Mutations at the interface of a nanobody with a rhodanese-like protein

The starting design was a 121-residue nanobody modelled against a rhodanese-like domain-containing protein from the Alteromonas/Salinimonas group. No measurements were involved; every structure and outcome was computed.

Target sequence: MLKSVQERLSQLPKSIRTVTATEAKQELDENKGALIDVREPSELADSPVNSSFTIPRGVLEMKALDQFKDPDKPLYLHCASGVRAQLSAEQLLKMGYTNVSAIVSDIKDIQNTFNT

Starting nanobody: QVQLQESGGGLVQPGGSLRLSCAASGFTFSYHWMYWVRQAPEKGLEWVSTINPDGSGTYYKESVKGRFTVSRDNAKNTLYLQMNSLKPEDAAQYYCATFLYDDSGKAYYYRGQGTQVTVSS

Predicted structure:
């Protein structure tokens, strides 16, 4: 049987932290982590976000290994609604990153938080 | 229809304890990350605690760590927050909250009406 999106997300490891955009911003202001937009390029044009990095989900693991050599660097992933961010966080955990959070706010809340 | 109903707030002295409850209905509670957030007068909404779907992962704002304990009973569709060693700075309206996702990946944020915690000397 196919899983619903909600069921799939319910099965993510506990080490994948979910946060709101506001919490992520407060932490990023202090911890020198990276904000990563995993959306497709066409979405960036329609709904721009002042992200530290833009790495589409489809190339995330390879680009992250190239960009982030410290496995303990705080990484905060976002997309439009949080689904791809959570799935992407799972993939980075499997690559050995130890401090990965997924932002679960919608894109407008992310814009309001980071595009100030 | 999704409903979240908080209860258990009240007036306590500094150092006191309260146990908040959040009754959930209208969705599969055991599939969802649950959050406690709070709002003091003239302040924005502040994250307090998070618990993953099966209850095995708990997370806390640094200022409440060691004093607050989040838990859930998935058989009763209920989220809890045990608050010990309460301080005046903990006084706020406390809300439970969650995100629901549909199969297209759209997220819906739900928050209850809240329960008031007052800490007075």
């Amino acid at each position: 049987m196919l899983k619903s999106v909600q069921e799939r997300l319910s099965q993510l490891p506990k080490s994948i932290r979910t946060v709101t955009a506001t919490e992520a911003k407060q932490e990023l202001d202090e911890n020198k982590g990276a904000l990563i937009d995993v959306r497709e390029p066409s979405e960036l044009a329609d709904s721009p976000v002042n992200s530290s990095f833009t790495i589409p989900r489809g190339v995330l693991e390879m680009k992250a290994l190239d960009q982030f050599k410290d496995p303990d660097k705080p990484l905060y992933l976002h997309c439009a609604s949080g689904v791809r961010a959570q799935l992407s966080a799972e993939q980075l955990l499997k690559m050995g990153y130890t401090n990965v959070s997924a932002i679960v706010s919608d894109i407008k809340d992310i814009q309001n938080t980071f595009n100030t | 229809q999704v409903q979240l109903q908080e209860s258990g707030g009240g007036l306590v002295q500094p150092g006191g304890s309260l146990r908040l409850s959040c009754a959930a209905s209208g969705f599969t509670f055991s599939y969802h990350w649950m959050y406690w957030v709070r709002q003091a007068p003239e302040k924005g909404l502040e994250w307090v605690s998070t618990i993953n779907p099966d209850g095995s992962g708990t997370y806390y704002k640094e200022s409440v760590k060691g004093r607050f304990t989040v838990s859930r009973d998935n058989a009763k569709n209920t989220l809890y927050l045990q608050m010990n060693s309460l301080k005046p700075e903990d006084a706020a309206q406390y809300y439970c909250a969650t995100f629901l996702y549909d199969d297209s990946g759209k997220a819906y944020y739900y928050r209850g009406q809240g329960t008031q915690v007052t800490v007075s000397s």

Residues are numbered sequentially along each chain, not by an antibody scheme. In the starting pose, CDR1 placed Y31 and H32 against the target helix around Q6, and W33 and Y35 against the target strand at T18. Framework W47 lay on target E23, while CDR3 reached target S4 to L9, S81 to Q86, and V104. Each round mutated the best nanobody so far, called the parent.

Round 1 tested A107P in CDR3, where alanine rested against target S81. The change was predicted to hurt binding and was dropped. No reliable pose emerged; proline may have restricted the loop's backbone unfavorably.

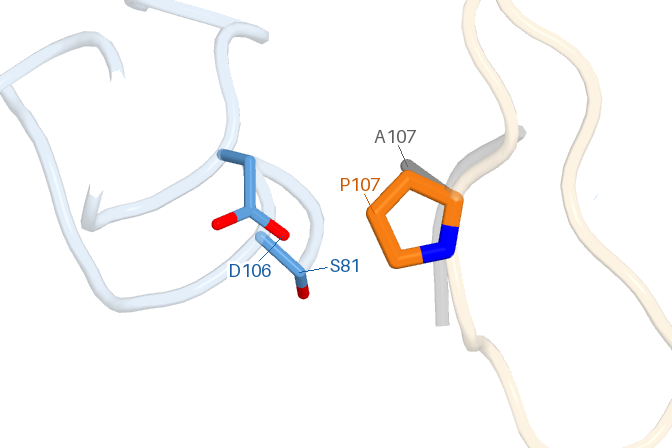
A107P near target S81 and D106, with the old side chain gray, the new one orange and target residues blue. Throughout, dashed lines are the polar contacts of just the one model drawn; some don't hold up in repeat predictions, and the text doesn't count them.

Round 2 tested G105L in CDR3, whose glycine backbone hydrogen-bonded to target S81. With this mutation the modelled complex seemed more loosely bound, and the parent stayed. The variant could not be placed with confidence. The loop may need glycine's flexibility or small size here.

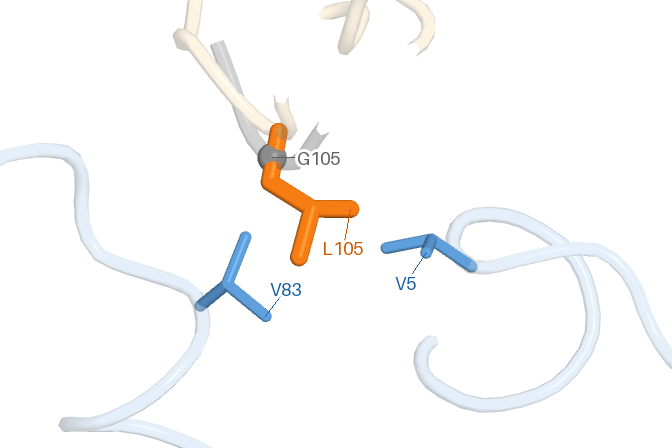
G105L overlaid on the parent's pose, with target V5 and V83.

Round 3 introduced Y59E in CDR2, where tyrosine grazed target K14. The variant reduced predicted binding and was set aside. Its pose was uncertain, but a possible attraction to the lysine apparently did not make up for losing the tyrosine.

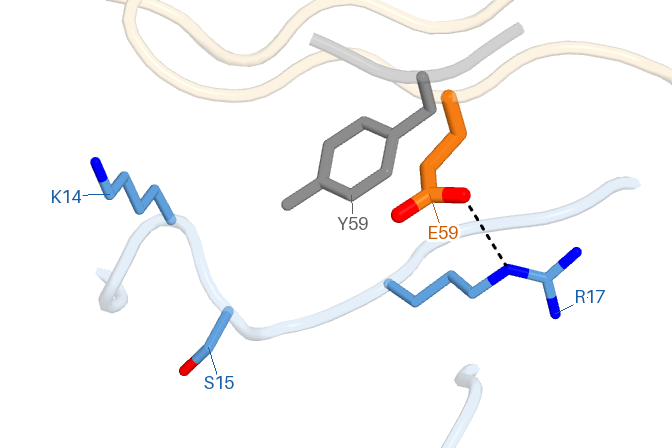
Y59E beside target K14, S15 and R17.

Round 4 combined W33T/P53K. The CDR1 tryptophan lay against target I16 and T18, and the CDR2 proline only brushed target S10. The pair was a large predicted improvement and became the parent. Binder T33 hydrogen-bonded to target T18, binder K53 to the backbone of target L9 and S10, and the unchanged binder Y35 gained a bond to the T18 backbone. A smaller residue may have let the strand approach, while lysine could reach carbonyls at the helix end. Neither mutation was tested alone, so the credit could not be divided.

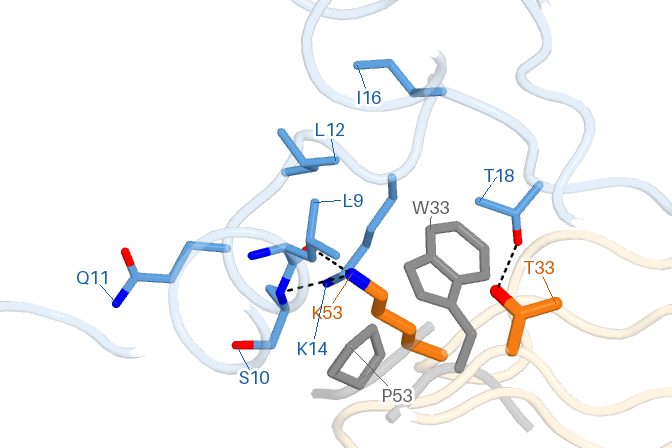
W33T/P53K with target residues including L9, S10, I16 and T18.

Round 5 tested Y59W/Y101V. Binder Y59 now leaned on target R17, while Y101 in CDR3 contacted target L9 and V83 and hydrogen-bonded to Q86 and, through its backbone, Q6. The nanobody ended up with far worse predicted binding, and both mutations were discarded. No dependable pose was found. Valine lacks the reach and hydroxyl of Y101, a plausible cause, although the bulkier residue at 59 may have contributed.

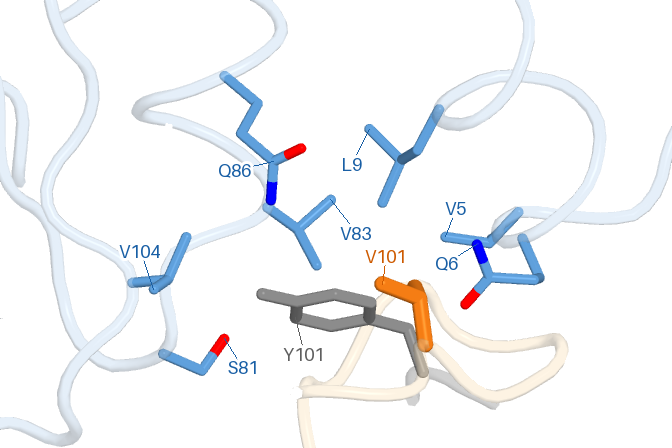
Y101V overlaid on the parent's pose, with target residues including Q6, L9, V83 and Q86.

Round 6 paired Y35H/A107K. Binder Y35 hydrogen-bonded to the side chain and backbone of target T18 and touched T20, whereas A107 now only skimmed target S81. The predicted interaction suffered greatly, and the parent was kept. The binding geometry was unresolved. Histidine may be too short to replace the tyrosine's bonds, but its effect could not be separated from the lysine's.

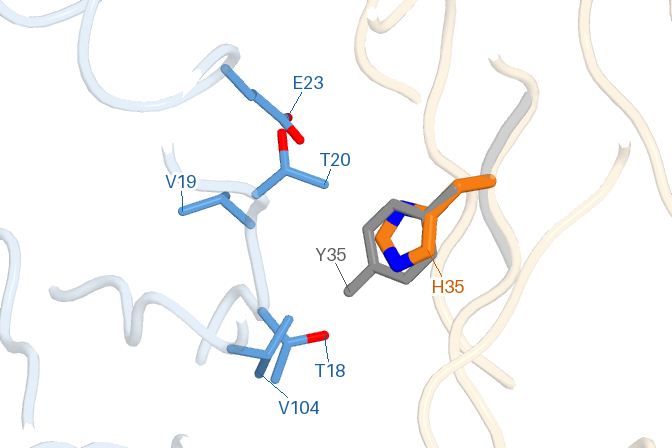
Y35H overlaid on the parent's pose, with target residues including T18, V19 and T20.

Round 7 joined G105L/A107P, at the two CDR3 positions that met target S81 through a backbone hydrogen bond and a light touch, respectively. The change was predicted to hurt binding severely and was not retained. No reliable pose emerged, consistent with the behavior of each mutation in the starting design.

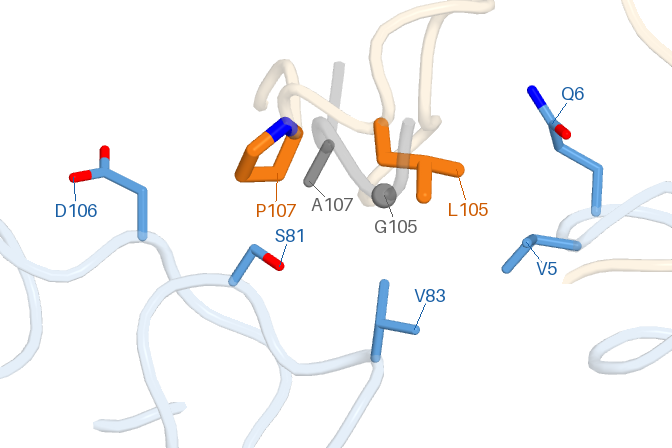
G105L/A107P with target V5, Q6, S81, V83 and D106.

Round 8 tested Y35F/Y59L, replacing the tyrosines that bonded to target T18 and rested on target R17, respectively. The modelled complex seemed much more loosely bound, so the parent stood. The variant's placement was uncertain. Phenylalanine keeps the ring but lacks the hydroxyl, which suggested that the bonds to T18 mattered, though Y59L could also explain the loss.

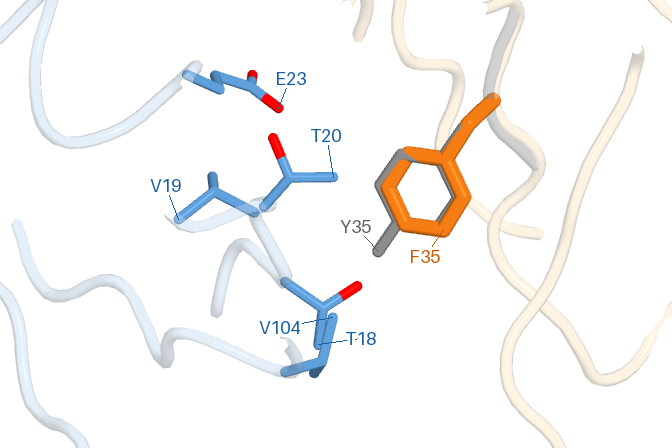
Y35F overlaid on the parent's pose, with target residues including T18, T20 and E23.

Round 9 introduced Y31H/N52Q. In this parent, Y31 in CDR1 lay against target S10, and N52 in CDR2 made marginal contact with target K14. The variant sharply reduced predicted binding and was dropped. It gave no trustworthy pose, and the modest original contacts did not explain so large a loss.

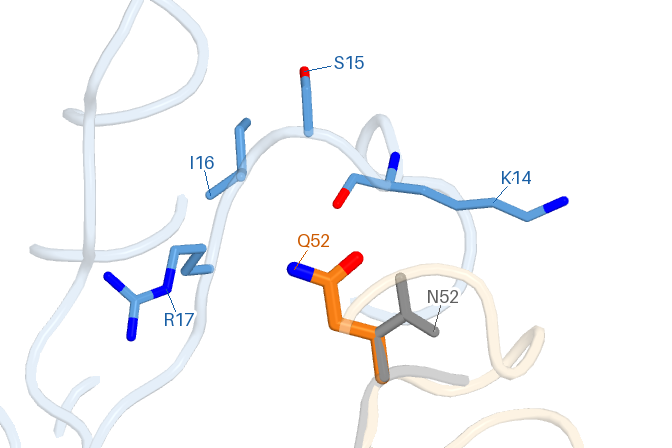
N52Q overlaid on the parent's pose, with target K14 to R17.

Round 10 applied A107P alone to the current parent, whose alanine lightly touched target S81. The result was a large predicted regression and was not carried forward. Binder P107 settled against S81, and binder Y101 gained a bond to that residue's backbone. Binder D103 now bonded to the target V5 backbone through its own backbone instead of its side chain. Meanwhile, binder G105 lost its bond to S81, and binder H32 left target Q6. Proline appeared to gain local contact at the cost of disturbing its surroundings.

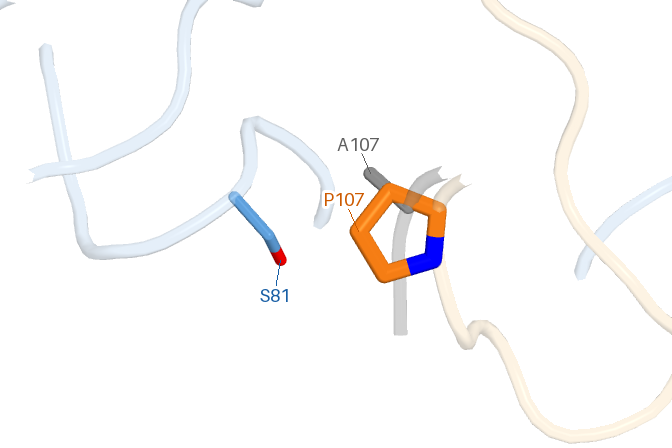
A107P beside target S81.

Round 11 tested F99V in CDR3, where phenylalanine lay against target V104 and S105. The nanobody ended up with far better predicted binding, and F99V joined W33T/P53K in the parent. Valine kept only the V104 contact, but other binder residues gained: Y109 bonded to the backbone of target V104, Y101 bonded to that of target S81, and T50 met target E23. The smaller hydrophobic side chain probably let its neighbors sit closer to the target.

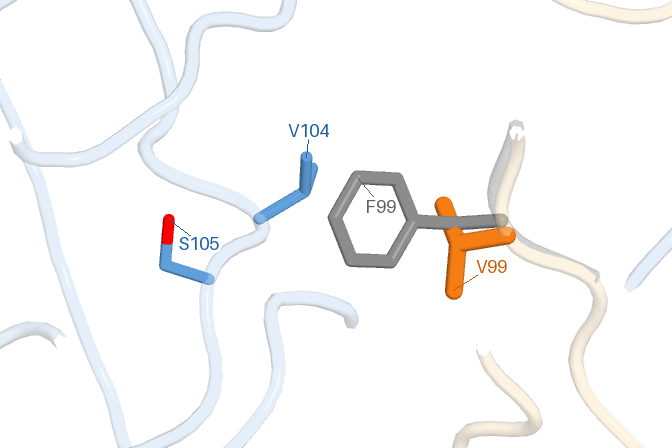
F99V beside target V104 and S105.

Round 12 combined Y35T/D103W. Binder Y35 bonded to target T18 and lay along T18 to T20, while D103 in CDR3 touched target S4 and bonded to the V5 backbone. The predicted interaction suffered, and the parent remained. Binder W103 spread over target L2, K3 and S4 and made a backbone-to-backbone bond with V5. However, binder T35 scarcely reached target T20, and binder K53 lost its bond to target S10. The tryptophan's added contact apparently did not offset a weaker hold on the strand.

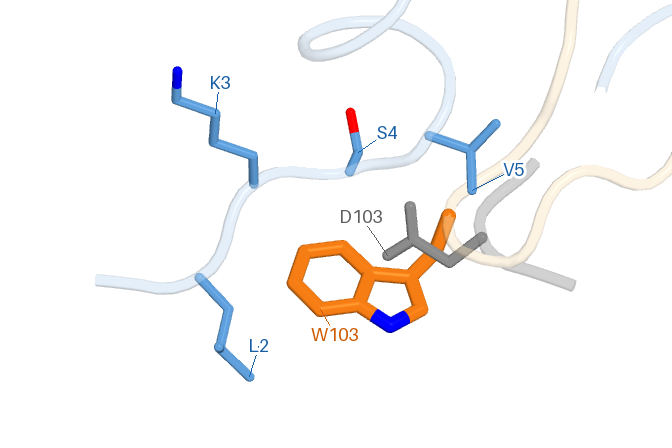
D103W with target L2, K3, S4 and V5.

Round 13 tested Y31D/G57K. Binder Y31 rested on target S10, and G57 in CDR2 had no consistent target contact. The change was predicted to hurt binding greatly and was discarded. With no reliable pose, the cause stayed open; either removing the ring or replacing a flexible loop glycine might have been responsible.

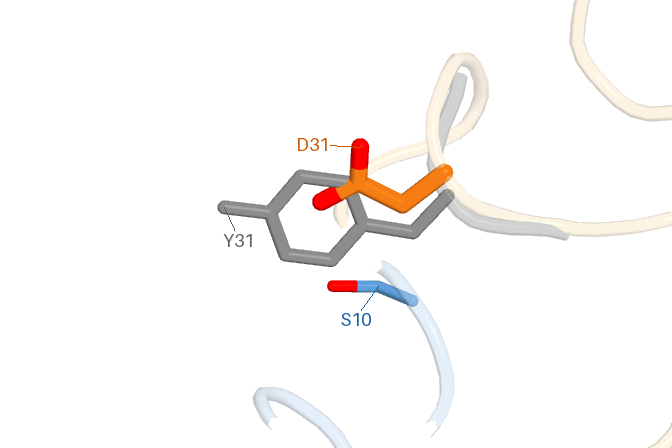
Y31D overlaid on the parent's pose, with target S10.

Round 14 introduced Y109V in CDR3. The tyrosine lay along target V104 to D106 and hydrogen-bonded to the backbones of S81, V104 and D106. The modelled complex seemed more loosely bound, so tyrosine was kept. Binder V109 made no lasting contact and binder V99 lost target V104, although binder D103 gained contact with target V5. Valine presumably lacked both the length and the hydroxyl to bridge the two target loops.

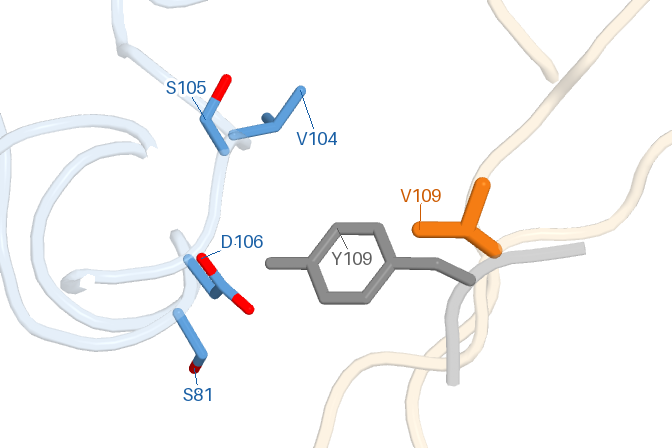
Y109V with target S81, V104, S105 and D106.

Round 15 paired Y31T/Y59L, replacing the tyrosines that lay on target S10 and R17, respectively. The variant greatly reduced predicted binding and was set aside. Binder T31 still touched S10, but L59 only grazed target R17, V19, E23 and E27. Binder H32 gained a bond to target Q6, and K53 a contact with target K14. Elsewhere, binder Y35 lost its packing against target V19, as did Y109 against target V104 and S105. The smaller side chains may together have shifted how the nanobody sat.

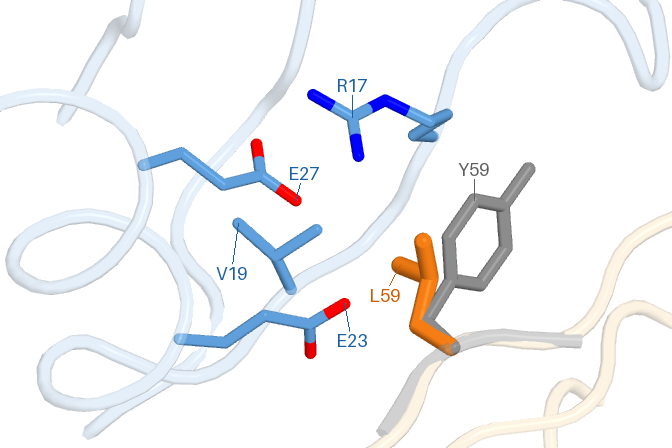
Y59L with target R17, V19, E23 and E27.

Round 16 tested K53T/Y59D in CDR2, where lysine bonded to the backbone of target L9 and S10 and tyrosine rested on target R17. The pair was a large predicted regression, leaving the parent unchanged. No pose could be assigned confidently. Threonine was probably too short to make the lysine's bonds, and aspartate may have been disfavored near target E23 and E27, but neither effect was isolated.

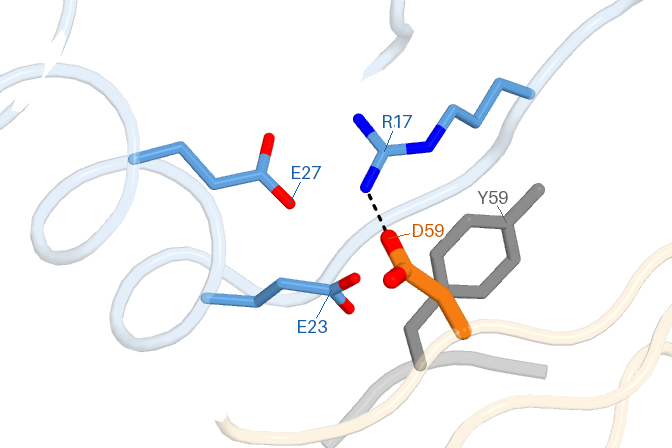
Y59D with target R17, E23 and E27.

The best design overall carried W33T/P53K/F99V. It had a confidently modelled interface and was predicted to bind far better than the starting nanobody.

Final sequence: QVQLQESGGGLVQPGGSLRLSCAASGFTFSYHTMYWVRQAPEKGLEWVSTINKDGSGTYYKESVKGRFTVSRDNAKNTLYLQMNSLKPEDAAQYYCATVLYDDSGKAYYYRGQGTQVTVSS

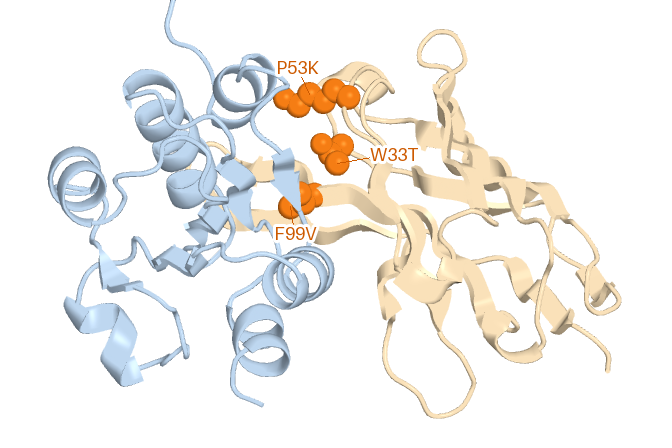
The final complex, with the target pale blue, the nanobody pale orange and the W33T/P53K/F99V side chains as orange spheres.

The predictions favored a binder that hydrogen-bonds to this target's exposed backbone, largely through tyrosines supplying both a ring and a hydroxyl. Binder Y35 held the target strand at T18, Y101 lay among target L9, S81, V83 and Q86, and Y109 bridged target S81 and V104 to D106. Of these, only Y109 was mutated alone. The favored supporting residues were a small hydrophobic side chain at binder position 99 and, as a pair, a small polar one at 33 and a long basic one at 53.

The predictions also favored keeping binder G105, A107 and Y59, and less certainly Y31, which was changed only alongside other positions. They argued against proline at 107, leucine at 105, an acidic residue at 59 and shorter replacements for the interface tyrosines. Added contact at one position did not guarantee better predicted binding, and the fit of the surrounding residues appeared to matter more.